# Swapping side chains on a nanobody against a Cotesia SKP1 protein

The target is the SKP1 component dimerisation domain-containing protein from Cotesia.

Target sequence: MNRGNGDFVTIRCSDGDIRTRRSALQPYRALYEARSAFSGALSEIRLPHLPTSVAGQIVTWAERHMNDPGRSSFEPTQNVDVTLTPEDSNQLSSLDINTLLQVIQASDEYIILDLLSGACKRAAEVFENTDPMVLRRELFNGESGFSEEEEERLRHETEWIEEL

Starting nanobody, numbered sequentially along the chain: QVQLVESGGGLVQAGGSLRLSCAASGFTSGLPFYWWYRQAPGKEREWVAAILAFIGVTWYADSVKGRFTISRDNAKNTVYLQMNSLKPEDTAVYYCNVTIFDLSGNTSQYWGQGTQVTVSA

Folding the sequences together gives this model.
Amino acid sequence: MNRGNGDFVTIRCSDGDIRTRRSALQPYRALYEARSAFSGALSEIRLPHLPTSVAGQIVTWAERHMNDPGRSSFEPTQNVDVTLTPEDSNQLSSLDINTLLQVIQASDEYIILDLLSGACKRAAEVFENTDPMVLRRELFNGESGFSEEEEERLRHETEWIEEL
Amino acid sequence: QVQLVESGGGLVQAGGSLRLSCAASGFTSGLPFYWWYRQAPGKEREWVAAILAFIGVTWYADSVKGRFTISRDNAKNTVYLQMNSLKPEDTAVYYCNVTIFDLSGNTSQYWGQGTQVTVSA
Repeated sequence: MNRGNGDFVTIRCSDGDIRTRRSALQPYRALYEARSAFSGALSEIRLPHLPTSVAGQIVTWAERHMNDPGRSSFEPTQNVDVTLTPEDSNQLSSLDINTLLQVIQASDEYIILDLLSGACKRAAEVFENTDPMVLRRELFNGESGFSEEEEERLRHETEWIEEL
Repeated sequence: QVQLVESGGGLVQAGGSLRLSCAASGFTSGLPFYWWYRQAPGKEREWVAAILAFIGVTWYADSVKGRFTISRDNAKNTVYLQMNSLKPEDTAVYYCNVTIFDLSGNTSQYWGQGTQVTVSA
């Protein structure tokens, strides 16, 4: 019988659950204050659109930094620029691009500003030397960015120009 | 629900400048990538520039590097294309695209109606 022990919280993800210490998540108020109201229990956080692959990255980061000196809650408009440790860099560089982008979006959504800063630095490293059309194809499974329907519409709308 | 509205197109003499705007509305969450494309009559469409909003990384097609600058207004869902040293070959309809990643890794794309740019010799 688990009576919501004070040391741990469960994150209910789209594809499973992850447990972590409350102190690890303490700086990330947007993550637990809004979500715990839906559950009615501080012992769990419901994130039904977040896969465990992303939540696990948040937890891994949070647990590594939970005892950092001076760690405090983040304000939504705060500018945060982290210096990545070797362990931080190893975590982020191990991610495929889709997972990295999901981590960035989740960190922005839930105001996890230290992870956001680090993940954005890693993404900048990846993207600055990548052909954007290769990146578009790999991420969006798309070639030109126009659908067949949009291509047909554009052909009709521009036919008059050729008659000039 | 997502809507993109381009503006700023027009007629300009070669060597002139124009600033295109793409105002986005109607999306509530997601990580946006903004793209500018163009299509001249009888030509294949081509990408021109891109920006990943939160990271600030920008890309340019070789044909426009050094002449065009893509940027995003802070706190606004508006992307700009500053077009300098315009040439007649830049004449085209310019389109804005936003591609949005969600928390599940799914994507959706949205296009504007386009704005005409005409560069006279």

All structures and binding changes here are computed, not measured.

## Step 1: Val57 to Phe, Asn97 to Phe, Thr107 to Leu

The binder's Val57 rests against target Ala124, Phe127 and Glu128, Asn97 grazes target Arg136 and Gly145, and Thr107 meets target Phe140. Would these swaps strengthen binding?

Prediction: No, it would weaken sharply. The variant has no reliable bound structure, so contacts cannot say which swap is responsible. The starting design remains the reference, the best design so far.

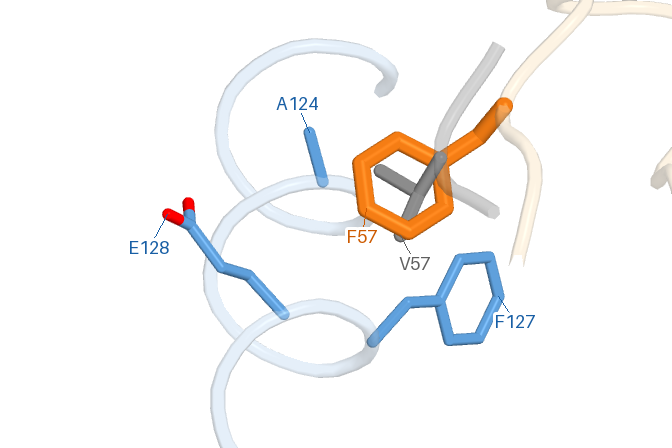
Val57 to Phe, with the old side chain gray, the new one orange, and target Ala124, Phe127 and Glu128 blue. Only one of the repeated predictions is pictured each time, with dashes for its possible hydrogen bonds; the discussion ignores those that don't recur across predictions.

## Step 2: Leu52 to Tyr, Asp102 to Met, Gln109 to Arg

Binder Leu52 lies against target Phe127, Asp102 brushes target Gln102 and Gln105, and Gln109 hydrogen-bonds to target Arg136. Do these swaps damage binding?

Prediction: They do, severely, and the binder cannot be placed with confidence. Putting an arginine beside target Arg136 may cause repulsion, though this step does not isolate that swap.

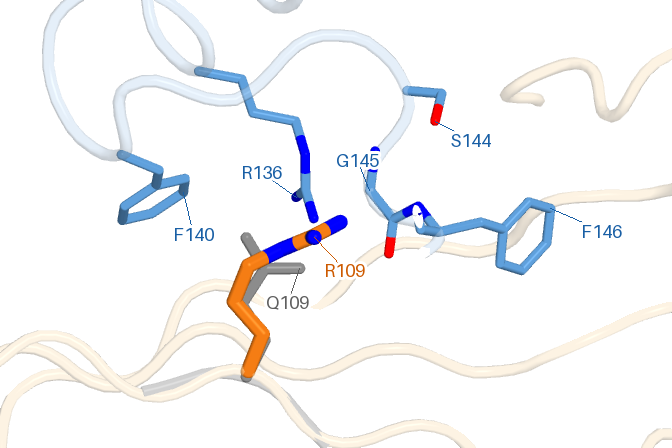
Gln109 to Arg, overlaid on the reference pose near target Arg136 and Phe140.

## Step 3: Ser29 to Asn, Phe33 to Met, Val57 to Tyr

In the binder's CDR1 loop, Ser29 skims target Gln105 and Glu109, while Phe33 nestles among target Leu101, Leu139 and Phe140. Val57, in CDR2, meets target Ala124, Phe127 and Glu128. Are these swaps harmful or helpful?

Prediction: Harmful, apparently. Asn29 stays peripheral and Tyr57 keeps valine's partners, but Met33 trades the ring's contacts for target Leu135. Poorer coverage of that hydrophobic patch is a plausible cause.

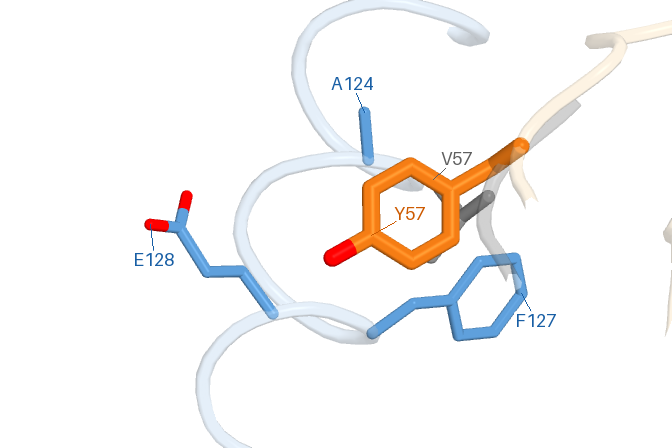
Val57 to Tyr beside target Ala124, Phe127 and Glu128.

## Step 4: Leu52 to Glu, Ile55 to Leu, Gln109 to Arg

Binder Leu52 and Ile55 share target Phe127, and Ile55 also reaches target Cys120, Ala123 and Ala124. Gln109 bonds to target Arg136. Would the swaps make binding stronger?

Prediction: No, it would become far weaker, with no dependable pose. Glu52 would bring charge to a greasy surface and Arg109 would face a like charge, so either could be costly.

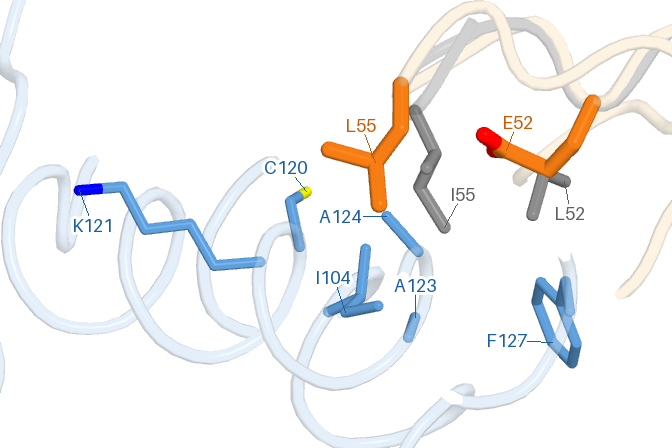
Ile55 to Leu and Leu52 to Glu, overlaid on the reference pose near target Cys120, Ala124 and Phe127.

## Step 5: Leu31 to His, Phe54 to Pro, Ile55 to Val

Binder Leu31 touches target Leu101 and Ile104, Phe54 leans on target Asp108, and Ile55 lies along the target helix from Cys120 to Phe127. Does this combination damage binding?

Prediction: It does; binding suffers. His31 gains hydrogen bonds to target Asp108 and Gln105 but leaves Leu101. Pro54 only grazes target Cys120, and Val55 loses target Phe127. The polar gains probably fail to repay the lost hydrophobic contact.

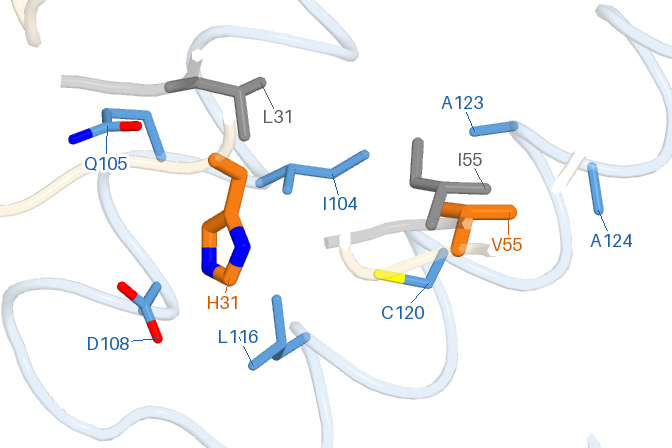
Ile55 to Val and Leu31 to His, with target Ile104, Gln105, Asp108 and Cys120.

## Step 6: Leu52 to Phe

Leu52, in the binder's CDR2, sits against target Phe127. Is a phenylalanine here harmful or helpful?

Prediction: Helpful, apparently, and this variant becomes the reference. Phe52 keeps target Phe127 and reaches Leu101 too, while binder Phe33 gains target Phe127 and Leu135. The larger, uncharged ring likely fills the hydrophobic space between target helices more completely.

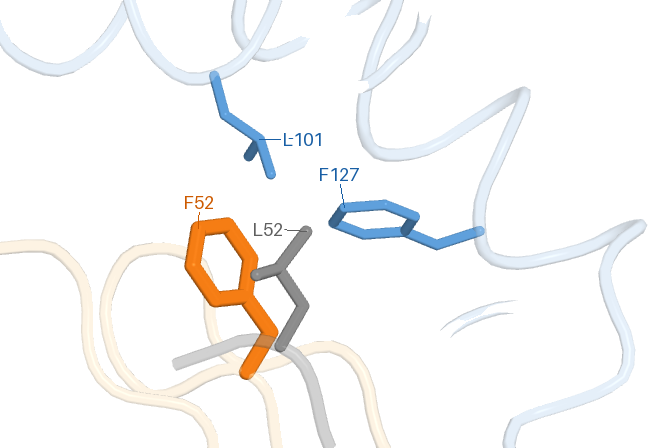
Leu52 to Phe with target Leu101 and Phe127.

## Step 7: Asp102 to Ser, Leu103 to Ile, Asn106 to Pro

In the binder's CDR3, Asp102 brushes target Gln102 and Gln105, and Asn106 has no lasting partner. Leu103 contacts target His49, Leu50, Gln105 and Ala106, with backbone hydrogen bonds to both glutamines. Would these swaps strengthen binding?

Prediction: Yes, it would get stronger, and all three join Phe52 in the reference. Ile103 meets target Pro51, Gln102, Gln105 and Ala106, keeping the backbone bond to Gln105. Binder Phe33 and Phe101 gain target Phe140. Ser102 and Pro106 make little or no contact, though proline may stiffen the loop. No single swap can take the credit.

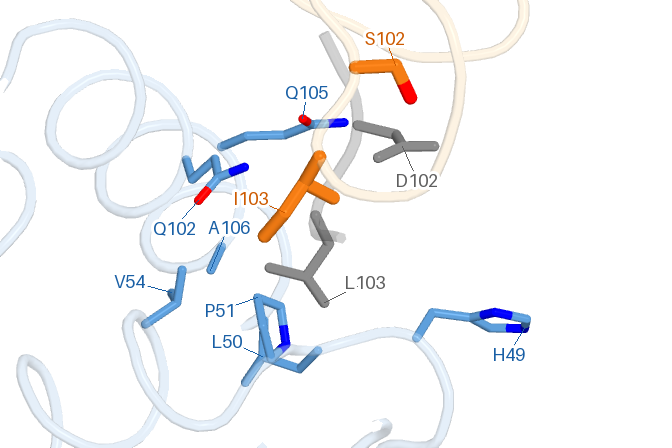
Leu103 to Ile and Asp102 to Ser near target Pro51, Gln102, Gln105 and Ala106.

## Step 8: Asn97 to Arg

At the base of CDR3, binder Asn97 now hydrogen-bonds to target Arg136. Does arginine here damage binding?

Prediction: It does, badly, and no convincing complex emerges. The likely trouble is that a small, neutral partner for target Arg136 becomes a long side chain with the same positive charge.

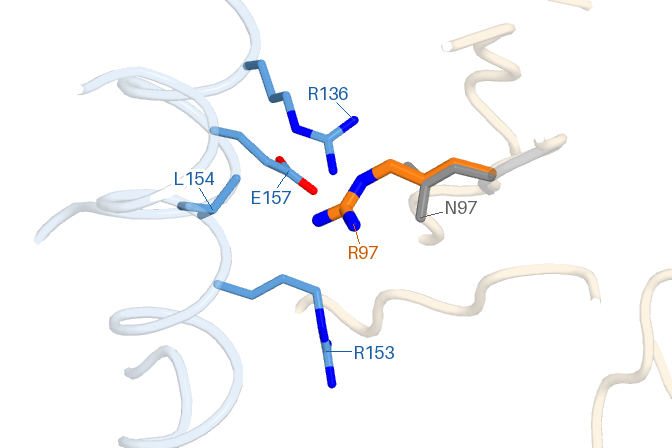
Asn97 to Arg, overlaid on the reference pose near target Arg136, Arg153 and Leu154.

## Step 9: Phe33 to Leu, Ile103 to Leu, Ser104 to Leu

Binder Phe33 spans target Leu101, Phe127, Leu139 and Phe140. Ile103 meets target Pro51, Gln102, Gln105 and Ala106, and Ser104 touches target His49. Are the leucines harmful or helpful?

Prediction: Very harmful, apparently. The binder shifts, and Leu33 retains only a glancing contact with target Leu139. Leu103 loses some packing, while Leu104 stays on target His49. As in step 3, losing the ring at binder position 33 is a likely but unisolated cause.

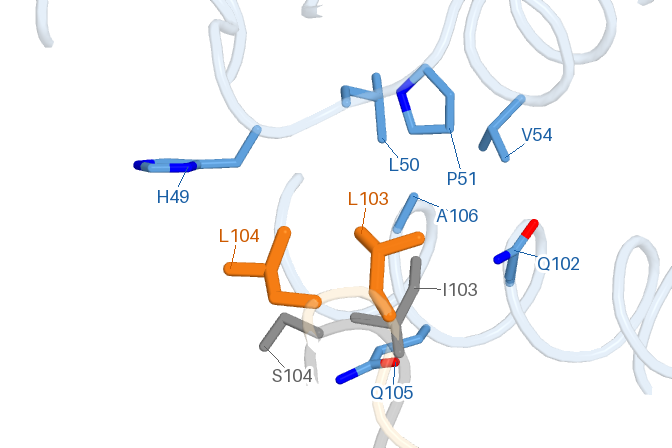
Ile103 to Leu and Ser104 to Leu near target His49, Pro51 and Gln102.

## Step 10: Gln109 to Arg

Gln109, in the binder's CDR3, hydrogen-bonds to target Arg136. Would this swap alone strengthen binding?

Prediction: No, it would weaken greatly. Arg109 loses that bond and only skims target Glu143, Ser144 and Glu150. Repulsion from target Arg136 is a reasonable explanation, and may have contributed in steps 2 and 4.

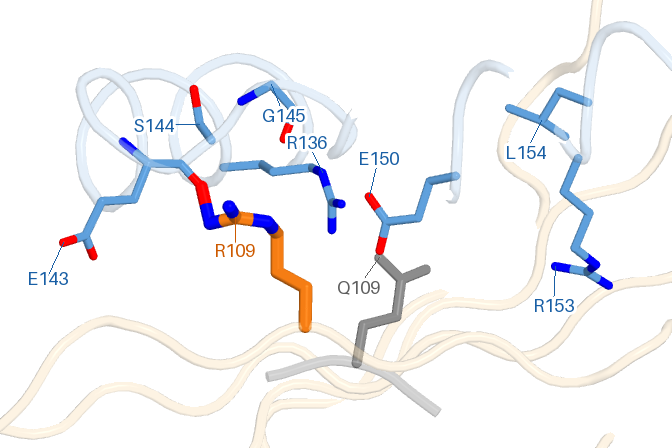
Gln109 to Arg with target Arg136, Glu143, Ser144 and Glu150.

## Step 11: Phe54 to Tyr, Pro106 to Leu, Ser108 to Thr

Binder Phe54 sits among target Ile104, Asp108, Leu116 and Cys120, whereas binder Pro106 and Ser108 make no persistent contact. Do these swaps damage binding?

Prediction: They do; binding suffers heavily. Tyr54 gains a hydrogen bond to target Asp108 but loses Leu116, and binder Leu106 and Thr108 still lack steady partners. The hydroxyl may fit this mostly nonpolar pocket poorly, or removing proline may loosen CDR3.

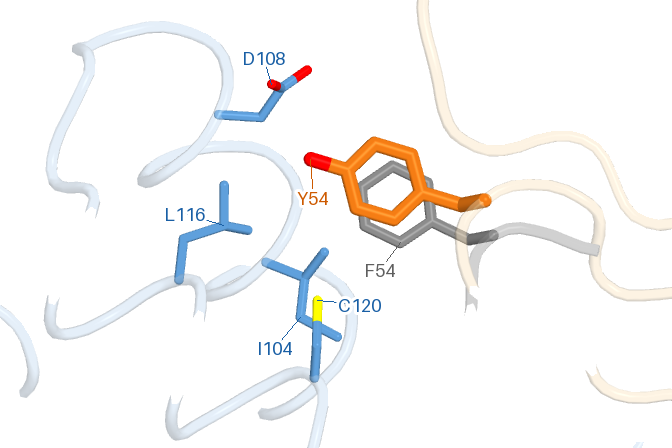
Phe54 to Tyr among target Ile104, Asp108, Leu116 and Cys120.

## Step 12: Ile55 to Trp

In the reference, CDR2's Ile55 rests on target Cys120. Is tryptophan here harmful or helpful?

Prediction: Strongly harmful, apparently. Trp55 adds target Ile104, but the binder moves and its Phe54 loses target Leu116 and Cys120. The bulky indole seems to crowd its neighbor out of place.

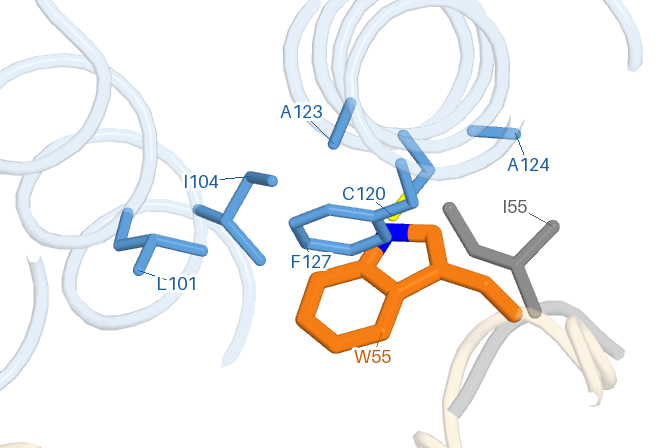
Ile55 to Trp near target Ile104, Cys120 and Phe127.

## Step 13: Val57 to Ile, Thr99 to Ile, Ile103 to Leu

Binder Val57 contacts target Ala124 and Phe127, Thr99 meets target Phe140, and Ile103 lies against target Pro51, Gln102, Gln105 and Ala106. Would these swaps strengthen binding?

Prediction: No, it would stay about the same. Ile57 adds target Glu128, Ile99 adds target Arg136 and Leu139, and Leu103 adds target Leu50. However, binder Phe33 and Phe101 lose target Phe140, so gains and losses may cancel. The reference stands.

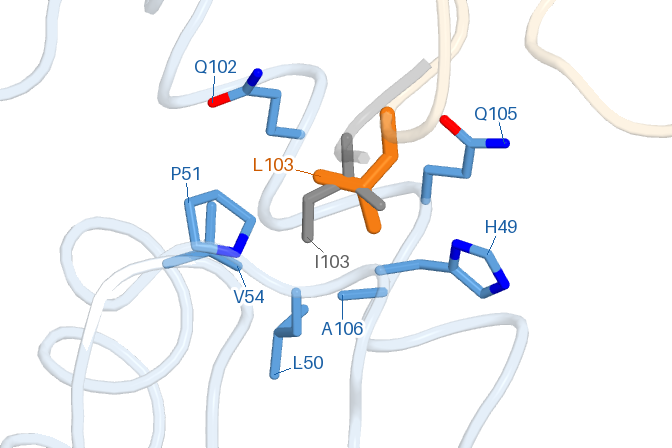
Ile103 to Leu near target Leu50, Pro51, Gln102 and Gln105.

## Step 14: Ile103 to Tyr

Binder Ile103 sits between the target's Pro51 loop and the helix bearing Gln102, Gln105 and Ala106. Does tyrosine here damage binding?

Prediction: It doesn't; binding is stable. Tyr103 keeps those partners, adds target His49 and Leu50, and hydrogen-bonds to target Glu109. The site appears roomy, but the contacts do not explain why these additions bring no gain. The reference keeps Ile103.

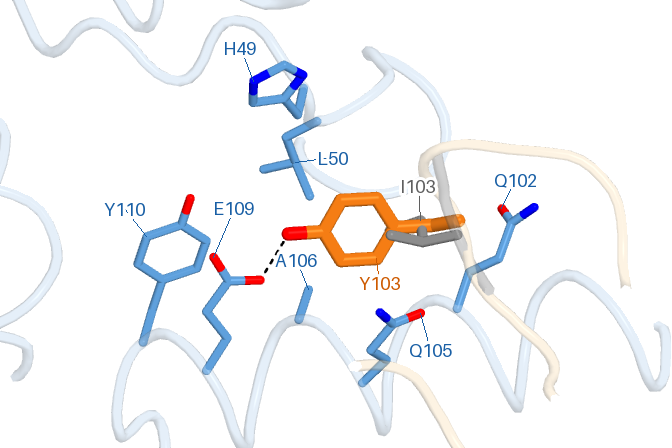
Ile103 to Tyr with target His49, Leu50, Gln105 and Glu109.

## Step 15: Thr99 to Ile, Ile103 to Leu, Gln109 to Glu

Binder Thr99 touches target Phe140, Ile103 lies by target Pro51 and Gln105, and Gln109 bonds to target Arg136. Is this set harmful or helpful?

Prediction: Neither, apparently, so the reference is unchanged. Binder Glu109 forms a salt bridge with target Arg136, Ile99 again extends its reach, and Leu103 keeps isoleucine's partners. The salt bridge may gain little because charged groups must shed water to pair, or the other swaps may mask it.

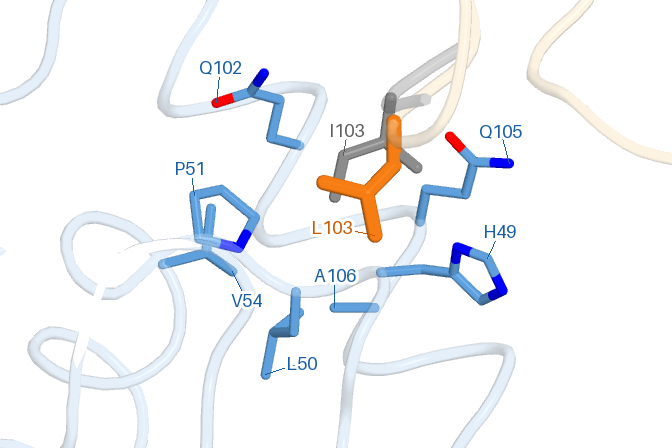
Ile103 to Leu beside target Pro51, Gln102, Gln105 and Ala106.

## Step 16: Ser108 to Thr

Ser108, in the binder's CDR3, has no regular contact with the target. Would threonine make binding stronger?

Prediction: No, it would stay about the same, and the swap is not kept. Thr108 only brushes target Phe140, probably too lightly to matter. This points to Tyr54, Leu106 or both as the trouble in step 11.

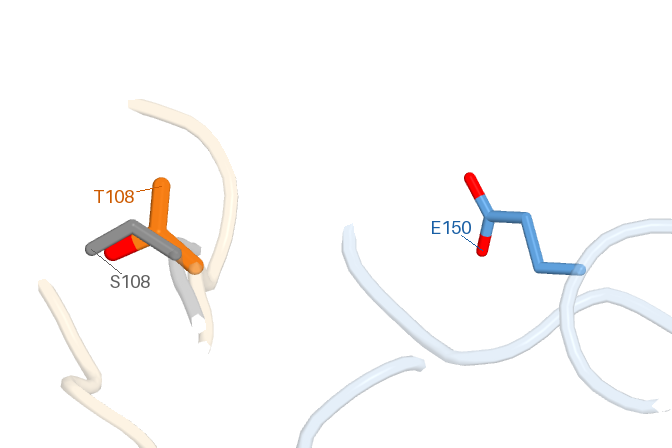
Ser108 to Thr with target Glu150.

## What this target wants from a binder

The best design comes from step 7 and is predicted to bind far better than the start. It carries Leu52 to Phe, Asp102 to Ser, Leu103 to Ile and Asn106 to Pro.

Final sequence: QVQLVESGGGLVQAGGSLRLSCAASGFTSGLPFYWWYRQAPGKEREWVAAIFAFIGVTWYADSVKGRFTISRDNAKNTVYLQMNSLKPEDTAVYYCNVTIFSISGPTSQYWGQGTQVTVSA

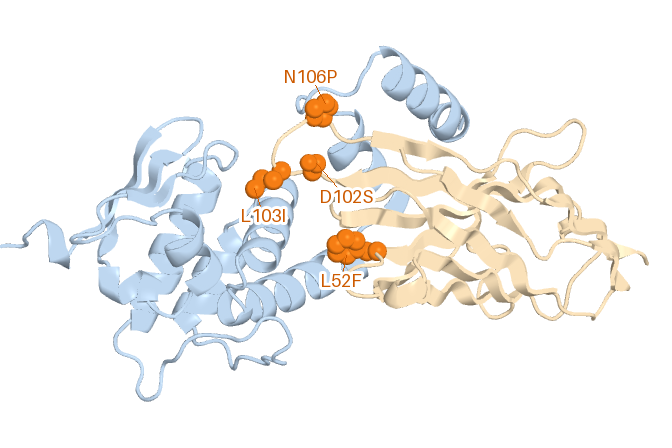
The final complex, with the target pale blue, the binder pale orange and the changed side chains as orange spheres.

The predictions favor aromatic coverage of the target's hydrophobic patch at Leu101, Phe127, Leu139 and Phe140, supplied by binder Phe33, Phe52 and Phe101. Only Phe52's benefit is isolated. Nearby, they favor binder Phe54 with a modest aliphatic neighbor such as Ile55. Binder Trp35, Trp47 and Trp59 surround target Pro132, though no swap tests them.

Around target Arg136, they favor hydrogen-bond acceptors: asparagine at binder position 97 and glutamine at 109, where glutamate also seems tolerated. In CDR3, Ser102, Ile103 and Pro106 help as a group, and position 103 also accommodates leucine or tyrosine.

The predictions argue against arginine at binder position 97 or 109 and tryptophan at 55. Less directly, they disfavor charge at 52 and replacing Phe33 or Phe54. Extra contacts alone do not reliably improve predicted binding, especially when they come at the expense of the aromatic core.